# Editing a minibinder against a Coprothermobacter flavodoxin-domain protein

A protein surface that mixes oily and charged groups poses a chemical problem. Its nonpolar patches invite burial, but covering the charges beside them strips away water, a cost that polar partners must repay. The site studied here, on a flavodoxin domain-containing protein from Coprothermobacter, placed leucines, prolines and alanines among arginines and acidic residues.

Target sequence: MQVQVIYVSRHGASKRYAEAIAEALDGEAQSVEQVESFWGDAIVFVAGVYNHKLNPDMLEFIQTHRSDLYGRMWAGVAISLIEDERTWNGGKIGGPIYVRQYLGLFDRPPLALANFPGAVDLDQLTEEEKSNIQELFQIMGEDPHSVDNVDTEKVWTLSNRIKEIARQC

Starting binder, 77 residues: MVEFDDLNDEEKEIAEDILEIFMEKYDPEDIKDKEELWEYIWMYVEAFSLDTDLSPESFEKIYEFLKEYTEEYYFNQ

Predicted structure:
């Protein structure tokens, strides 16, 4: 089974995870701008979460290429600051919820869904991004601050799950 | 037969989440036969249980409940 990892990364965290997943699966990581063809038997999508939504560039990329992705095995990865499911304003939020946004884009069930902790560097944010980040820290009960919670060791559970499915084929 | 009330709170939450998403996404005509349904349900339980501490027993209970519930909904009246 050949694994293709496709990512969208604004500030580097999604890229770091995508490269770690590709290394673990002996695959290749490509940004959406680098993808020239869909050669993977399985495709892993990696995107950050902004304003409670998966990066719209990833969602648009998948939608645009829906016919080429038809019938392929896939897994979805979301990178977010809110790592756990919680209730906010009468709705559910957090990484486990955000990663489910991939489900509407594919006909097949996922091989896996995973969410991983992200990073924020306040000095790199646009004014719009800074406003969104301030809300996220308010939800978490914290003052806004730069943090790097990226932990590429977390990719092993996902990678092992995908390897196990491949072995059964 | 695994009934919903046989599930603990964590198992119930996972089962409810999967069921809600699955039934909104797939109409009866989207599922070819019982074998495809069973495979899809298995895959959803696998996907939603990643990074959880579910025992193999809990996994099997969630799967058996969902399998029977959806089989009745999709293939029986």
């Amino acid at each position: 089974m050949q694994v293709q990892v496709i990512y969208v990364s604004r500030h580097g965290a999604s890229k770091r995870y995508a490269e770690a997943i590709a290394e673990a699966l002996d695959g290749e990581a490509q940004s959406v701008e680098q993808v020239e063809s869909f050669w993977g038997d399985a495709i892993v999508f990696v995107a950050g979460v902004y304003n409670h939504k998966l990066n719209p560039d990833m969602l648009e990329f998948i939608q645009t290429h829906r016919s080429d992705l038809y019938g392929r095995m896939w897994a979805g990865v979301a990178i977010s600051l809110i790592e756990d499911e919680r209730t906010w304003n009468g709705g559910k939020i957090g990484g486990p919820i955000y990663v489910r946004q991939y489900l509407g884009l594919f006909d097949r069930p996922p091989l896996a869904l995973a969410n991983f902790p992200g990073a924020v560097d306040l000095d790199q944010l646009t004014e719009e991004e800074k406003s969104n980040i301030q809300e996220l820290f308010q939800i978490m009960g914290e003052d806004p601050h730069s943090v790097d919670n990226v932990d590429t060791e977390k990719v092993w559970t996902l990678s092992n799950r995908i390897k196990e499915i491949a072995r059964q084929c | 037969m695994v009934e919903f009330d046989d599930l603990n709170d964590e198992e119930k939450e996972i089962a409810e989440d999967i069921l809600e998403i699955f039934m909104e996404k797939y109409d009866p005509e989207d599922i070819k036969d019982k074998e495809e349904l069973w495979e899809y349900i298995w895959m959803y339980v696998e996907a939603f249980s990643l990074d959880t501490d579910l025992s193999p027993e809990s996994f099997e209970k969630i799967y058996e409940f969902l399998k029977e519930y959806t089989e009745e909904y999709y293939f029986n009246q």

All structures and changes in binding described here were predicted by computation, and none was measured.

The binder's second helix initially lay across the target's Leu103, Pro109 and the strand around Leu113, reaching Arg161. Its first helix supplied mainly polar contacts. Each round was compared with the reference, the best design up to that point.

## Round 1: Asp17Gln

Asp17Gln decreased predicted affinity. In the binder's first helix, Asp17 had formed salt bridges with the target's Lys92 and Arg100, despite lying near its Glu85. Neutral glutamine offered only a hydrogen bond to Arg100, which suggested that the charge attraction had outweighed the repulsion.

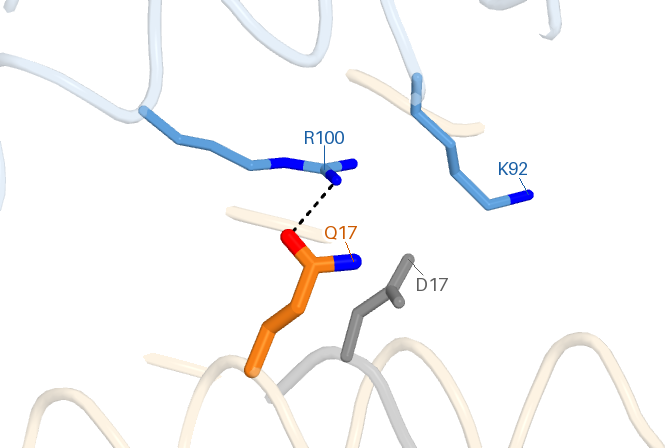
Asp17Gln is shown with the old side chain in gray, the new one in orange, and the target's Lys92 and Arg100 in blue. Each close-up shows one of several predicted models, with close polar atoms joined by dashes; the text counts only contacts that most of the models share.

## Round 2: Tyr44Arg

With Tyr44Arg, the binder was far less likely to bind, by the model. The tyrosine, in the second helix, had rested against the target's Leu103 and Pro109. The variant could not be placed reliably, plausibly because a flexible, charged side chain was a poor cover for that nonpolar patch.

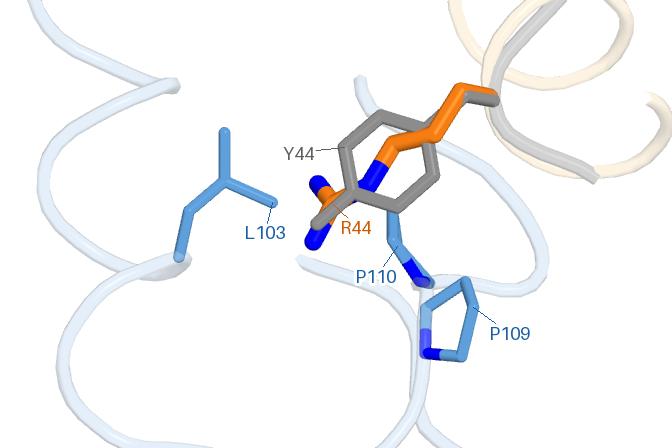
Tyr44Arg is overlaid on the earlier design's pose, beside the target's Leu103, Pro109 and Pro110.

## Round 3: Glu39Lys

Glu39Lys increased predicted affinity and became the reference. The second-helix glutamate had no consistent partner, and the lysine sat near the target's like-charged Arg108, so local contacts did not explain the gain.

Further along the helix, the binder's Trp42 gained contact with the target's Ile165 and Gln168, and its Met43 with Cys169. That added burial may have offset the loss of contacts between binder Asp17 and target Arg100, and between binder Ala47 and target Ala112.

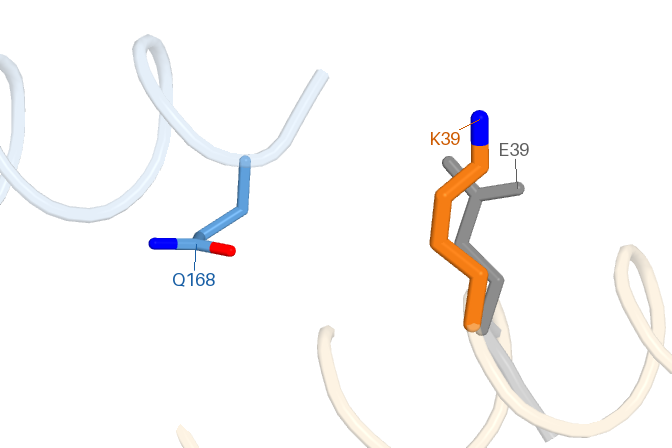
Glu39Lys is shown with the target's Gln168.

## Round 4: Tyr26Arg, Phe48Gly and Ser49Asp

Predicted affinity fell sharply with Tyr26Arg, Phe48Gly and Ser49Asp together. The binder's loop residue Tyr26 had hydrogen-bonded to the backbone of target Asp107. In the second helix, Phe48 had covered the target's Arg100 and Leu103, and Ser49 had hydrogen-bonded to its Arg161.

No dependable complex emerged. Glycine removes a ring's worth of surface and tends to destabilize helices, but no single edit could be blamed.

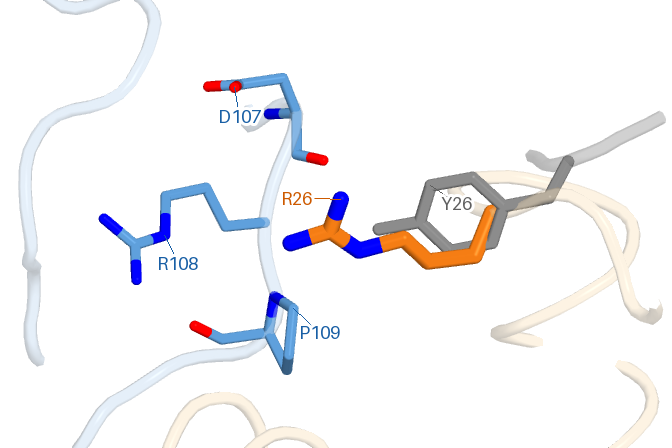
Tyr26Arg is overlaid on the earlier design's pose, near the target's Asp107, Arg108 and Pro109.

## Round 5: Asp17Trp, Tyr40Ile and Leu50Glu

Combining Asp17Trp, Tyr40Ile and Leu50Glu made binding much less likely in the model. Trp17 leaned on the target's Arg100, which aspartate had only grazed, and Ile40 kept the tyrosine's contact with target Pro109. At the end of the second helix, Glu50 exchanged leucine's light contact with the target's strand and helix for a salt bridge to Arg161.

The binder's Lys25 also switched its backbone hydrogen bonds from the target's Leu103 and Phe106 to Gly104. The individual effects could not be separated here.

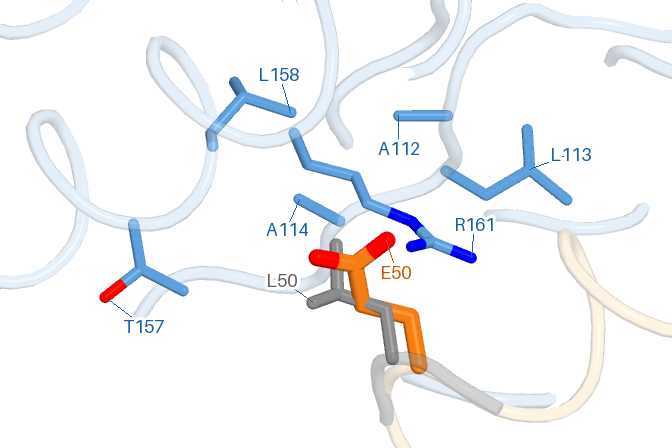
Leu50Glu is shown among the target's Ala112, Leu113, Ala114, Thr157, Leu158 and Arg161.

## Round 6: Asp17Arg

Asp17Arg lowered predicted affinity. The aspartate had lightly touched the target's Arg100, whereas arginine found no lasting partner. As with glutamine, giving up the negative charge seemed to suit this basic neighborhood poorly.

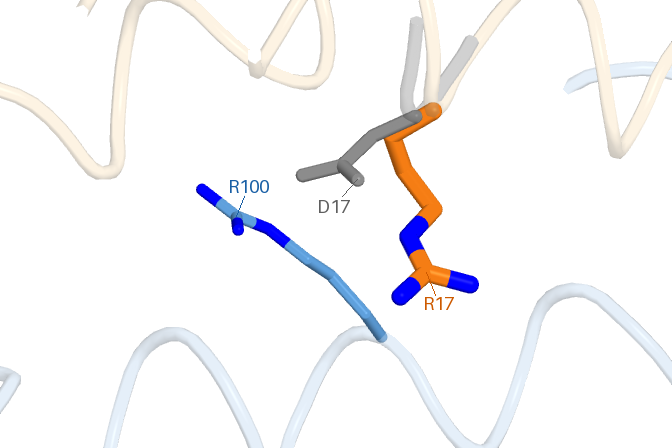
Asp17Arg is shown with the target's Arg100.

## Round 7: Ala47Trp

A large decrease in predicted affinity followed Ala47Trp. The second-helix alanine had sat directly against the target's Leu113, and the variant's position on the target was uncertain. Where a methyl group already reaches the opposing surface, an indole ring probably has no room.

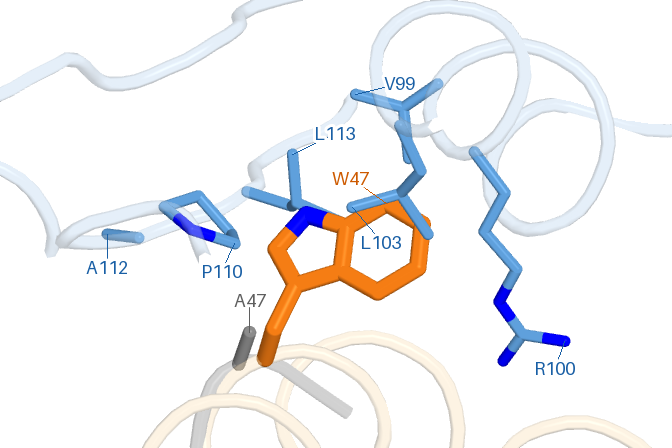
Ala47Trp is overlaid on the earlier design's pose, with target residues including Leu103, Ala112 and Leu113.

## Round 8: Glu13Asp, Lys39Tyr and Asp51Glu

The model judged Glu13Asp, Lys39Tyr and Asp51Glu, taken together, far less likely to bind. Shortening the first-helix Glu13 removed its salt bridge with the target's Lys92. Tyr39 replaced the charge near target Arg108 but only brushed Gln168 and Cys169. In the loop after the second helix, the longer Glu51 met the target's Leu113 instead of Pro96.

The binder's Met43 also lost target Cys169. Several losses could have contributed, and a restored salt bridge from binder Asp17 to target Arg100 did not make up for them.

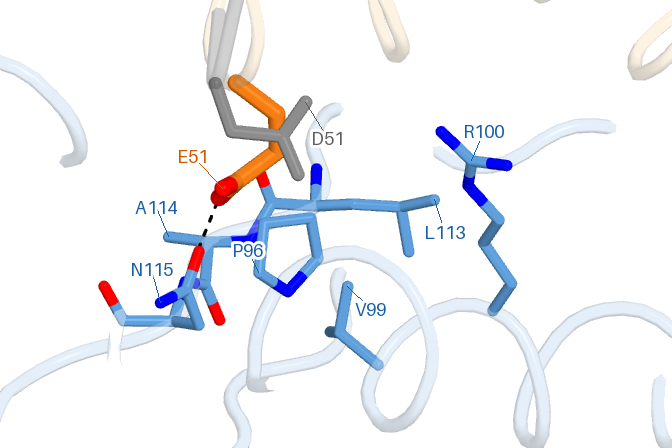
Asp51Glu is shown with target residues including Pro96, Arg100, Leu113 and Asn115.

## Round 9: Leu50Ile

Leu50Ile reduced predicted affinity. Leucine had skimmed the target's Ala112 to Ala114, Thr157, Leu158 and Arg161. Isoleucine settled against Leu113 and Arg161, while the binder's Tyr44 lost target Leu103. The two side chains are isomers, so shape likely mattered: isoleucine branches closer to the backbone.

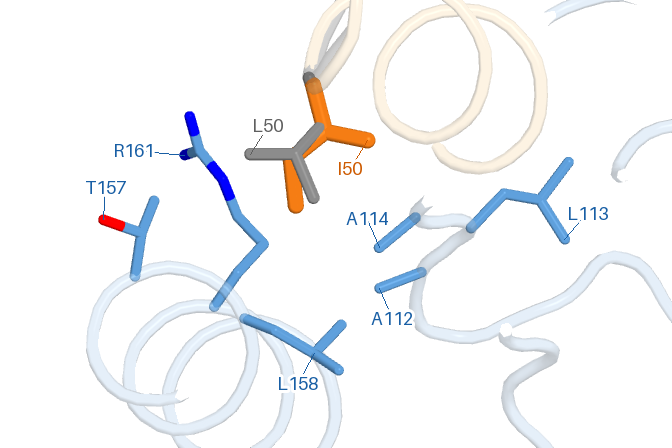
Leu50Ile is shown among the target's Ala112, Leu113, Ala114, Thr157, Leu158 and Arg161.

## Round 10: Glu13Lys, Ala47Tyr and Leu50Asn

Glu13Lys, Ala47Tyr and Leu50Asn jointly caused a steep drop in predicted affinity. They reversed the charge that had paired with the target's Lys92, added bulk where alanine had met its Leu113, and made the leucine near its Leu158 polar. The model settled on no trustworthy arrangement. Crowding at binder position 47 would agree with round 7, although this variant did not isolate it.

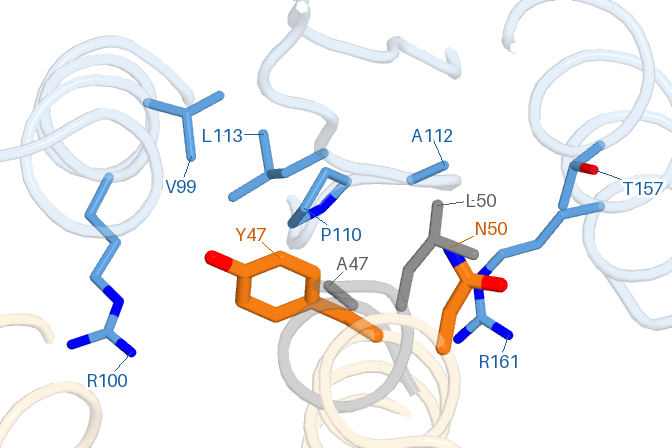
Ala47Tyr and Leu50Asn are shown with target residues including Ala112, Leu113, Thr157 and Arg161.

## Round 11: Leu50Glu

On its own, Leu50Glu decreased predicted affinity. Glutamate again lay against the target's Arg161 and formed a salt bridge, giving up leucine's broader, lighter contact. An ion pair apparently could not repay the loss of nonpolar coverage and the cost of partly burying an acid.

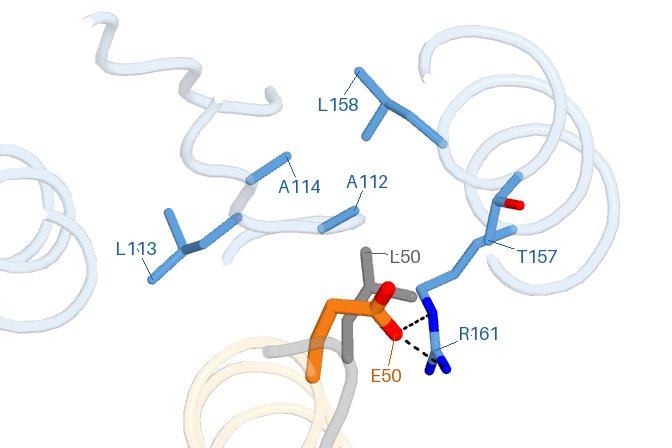
Leu50Glu is shown beside the target's Arg161, with Ala112 to Ala114, Thr157 and Leu158.

## Round 12: Lys25Arg

Binding became less likely, by the model, with Lys25Arg. The first-helix lysine had hydrogen-bonded to the target's backbone at Leu103 and Phe106 and touched Asp107. Arginine kept only the Phe106 bond, suggesting that a compact amine fitted these backbone groups better than a flat guanidinium.

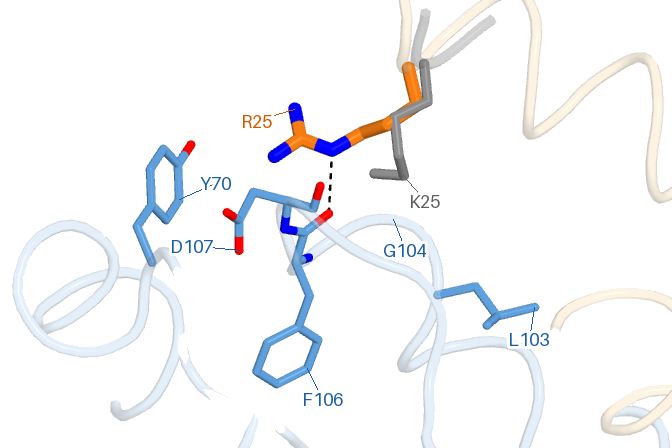
Lys25Arg is shown with target residues including Leu103, Gly104, Phe106 and Asp107.

## Round 13: Met43Phe

Met43Phe decreased predicted affinity greatly. The second-helix methionine had contacted the target's Pro109 and Cys169, and the variant had no well-defined binding position. Both residues are hydrophobic, but a rigid ring perhaps could not follow the space that a flexible chain had filled.

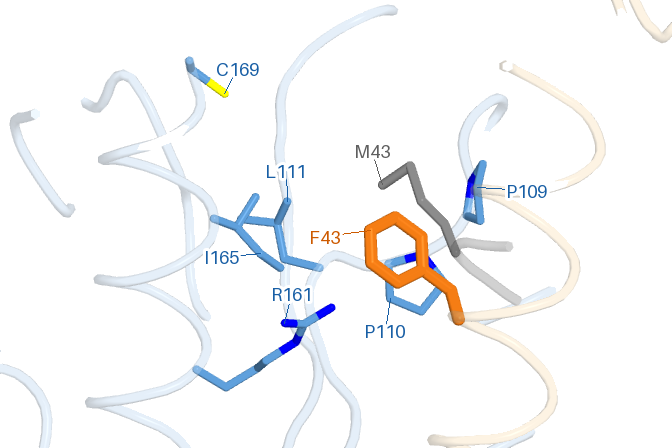
Met43Phe is shown with target residues including Pro109, Leu111, Ile165 and Cys169.

## Round 14: Tyr44Asn

Tyr44Asn left the binder much less likely to bind in the model. Tyrosine had spanned the target's Leu103, Pro109 and Pro110, and without it the complex was again uncertain. Long, charged arginine and short, neutral asparagine had both fared badly, pointing to a need for the ring's broad nonpolar face.

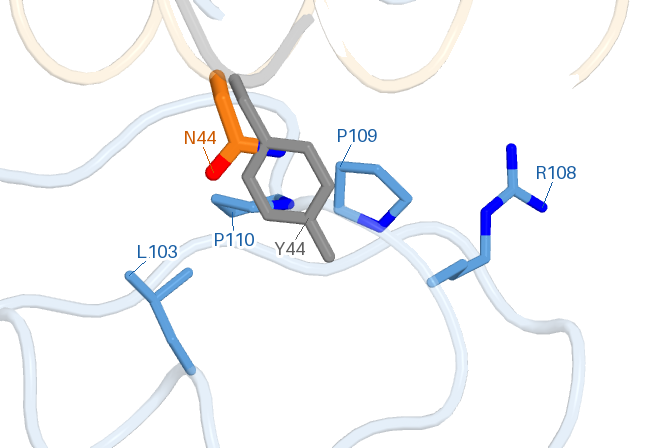
Tyr44Asn is shown with the target's Leu103, Arg108, Pro109 and Pro110.

## Round 15: Asp51Asn

Predicted affinity was essentially unchanged by Asp51Asn, and the reference was kept. Asparagine preserved the loop's contact with target Pro96 and added a hydrogen bond to target Arg100, which also regained its salt bridge with binder Asp17. Charge at position 51 thus seemed dispensable, and extra polar contacts brought no clear benefit.

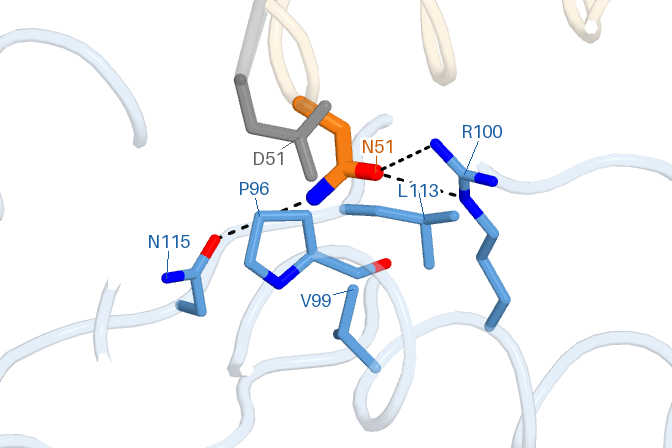
Asp51Asn is shown with target residues including Pro96, Arg100 and Asn115.

## Round 16: Glu46Asn

Glu46Asn raised predicted affinity and was carried forward. This second-helix position lost its salt bridge with the target's Arg161, but kept its backbone hydrogen bond to that residue and its contact with Ile165. A neutral amide may have been cheaper to bury beside the isoleucine.

The binder's Asp51 gained contact with target Asn115, and its Asp17 paired with target Arg100, although that pairing had brought no net gain in round 15.

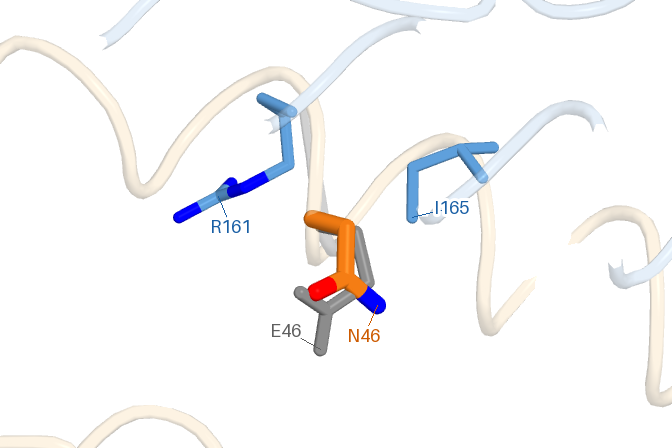
Glu46Asn is shown with the target's Arg161 and Ile165.

## Round 17: Ile21Ser, Tyr40Trp and Phe59Leu

With Ile21Ser, Tyr40Trp and Phe59Leu, predicted affinity increased, and all three were retained. Ser21, in the first helix, grazed the target's Leu103 as isoleucine had. Trp40 kept the contact with target Pro109, and third-helix position 59 had no regular target contact before or after.

The binder's Tyr26 gained contact with target Asp107, and its Trp42 traded packing against the target's Ile165 and Gln168 for a hydrogen bond to Gln168. Its Lys25 lost the bond to target Leu103. A larger ring on proline was chemically reasonable, but no edit could be credited alone.

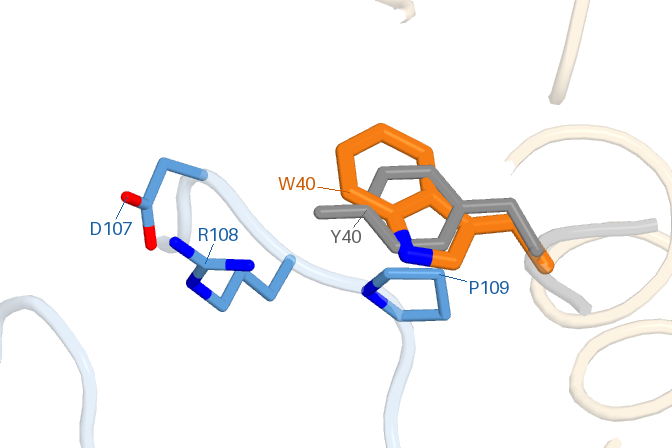
Tyr40Trp is shown with the target's Asp107, Arg108 and Pro109.

## The final design

The best design overall carried Ile21Ser, Glu39Lys, Tyr40Trp, Glu46Asn and Phe59Leu. Its predicted affinity was far higher than that of the starting binder, and its interface was modelled with confidence.

Final binder sequence: MVEFDDLNDEEKEIAEDILESFMEKYDPEDIKDKEELWKWIWMYVNAFSLDTDLSPESLEKIYEFLKEYTEEYYFNQ

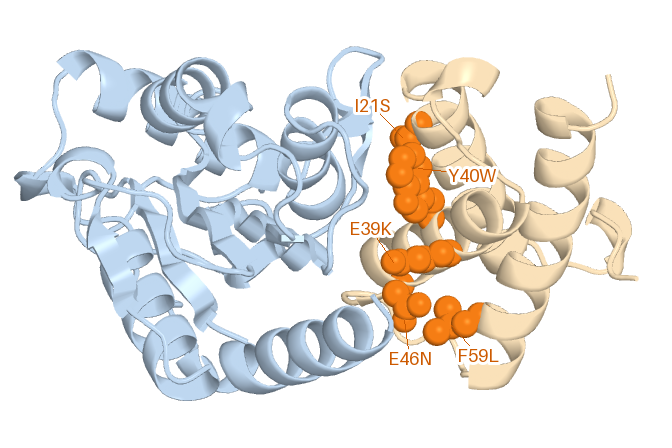
The final complex is shown with the target in pale blue, the binder in pale orange, and side chains that differ from the start as orange spheres.

## What the predictions favored for this target

The binder's second helix carried the interface, and the predictions favored closely fitted nonpolar side chains there. Aromatic Tyr44 covered the target's Leu103 and Pro109, flexible Met43 lay between its Pro109 and Cys169, small Ala47 met its strand, and Leu50 reached its Ala114, Leu158 and Arg161. The rings of binder Trp40 and Phe48 added coverage, though neither was tested alone.

Around that core, the model preferred an acid at binder position 17 near target Arg100, lysine at 25 for the target's backbone, lysine over glutamate at 39, and asparagine over glutamate at 46. Binder position 51 tolerated an acid or its amide.

The predictions argued against bulk at binder position 47, a rigid ring at 43, replacing the ring at 44 with a polar side chain, and isoleucine or glutamate at 50. They also gave no reason to chase a salt bridge with the target's Arg161: predicted affinity fell when one was added and rose when another was removed.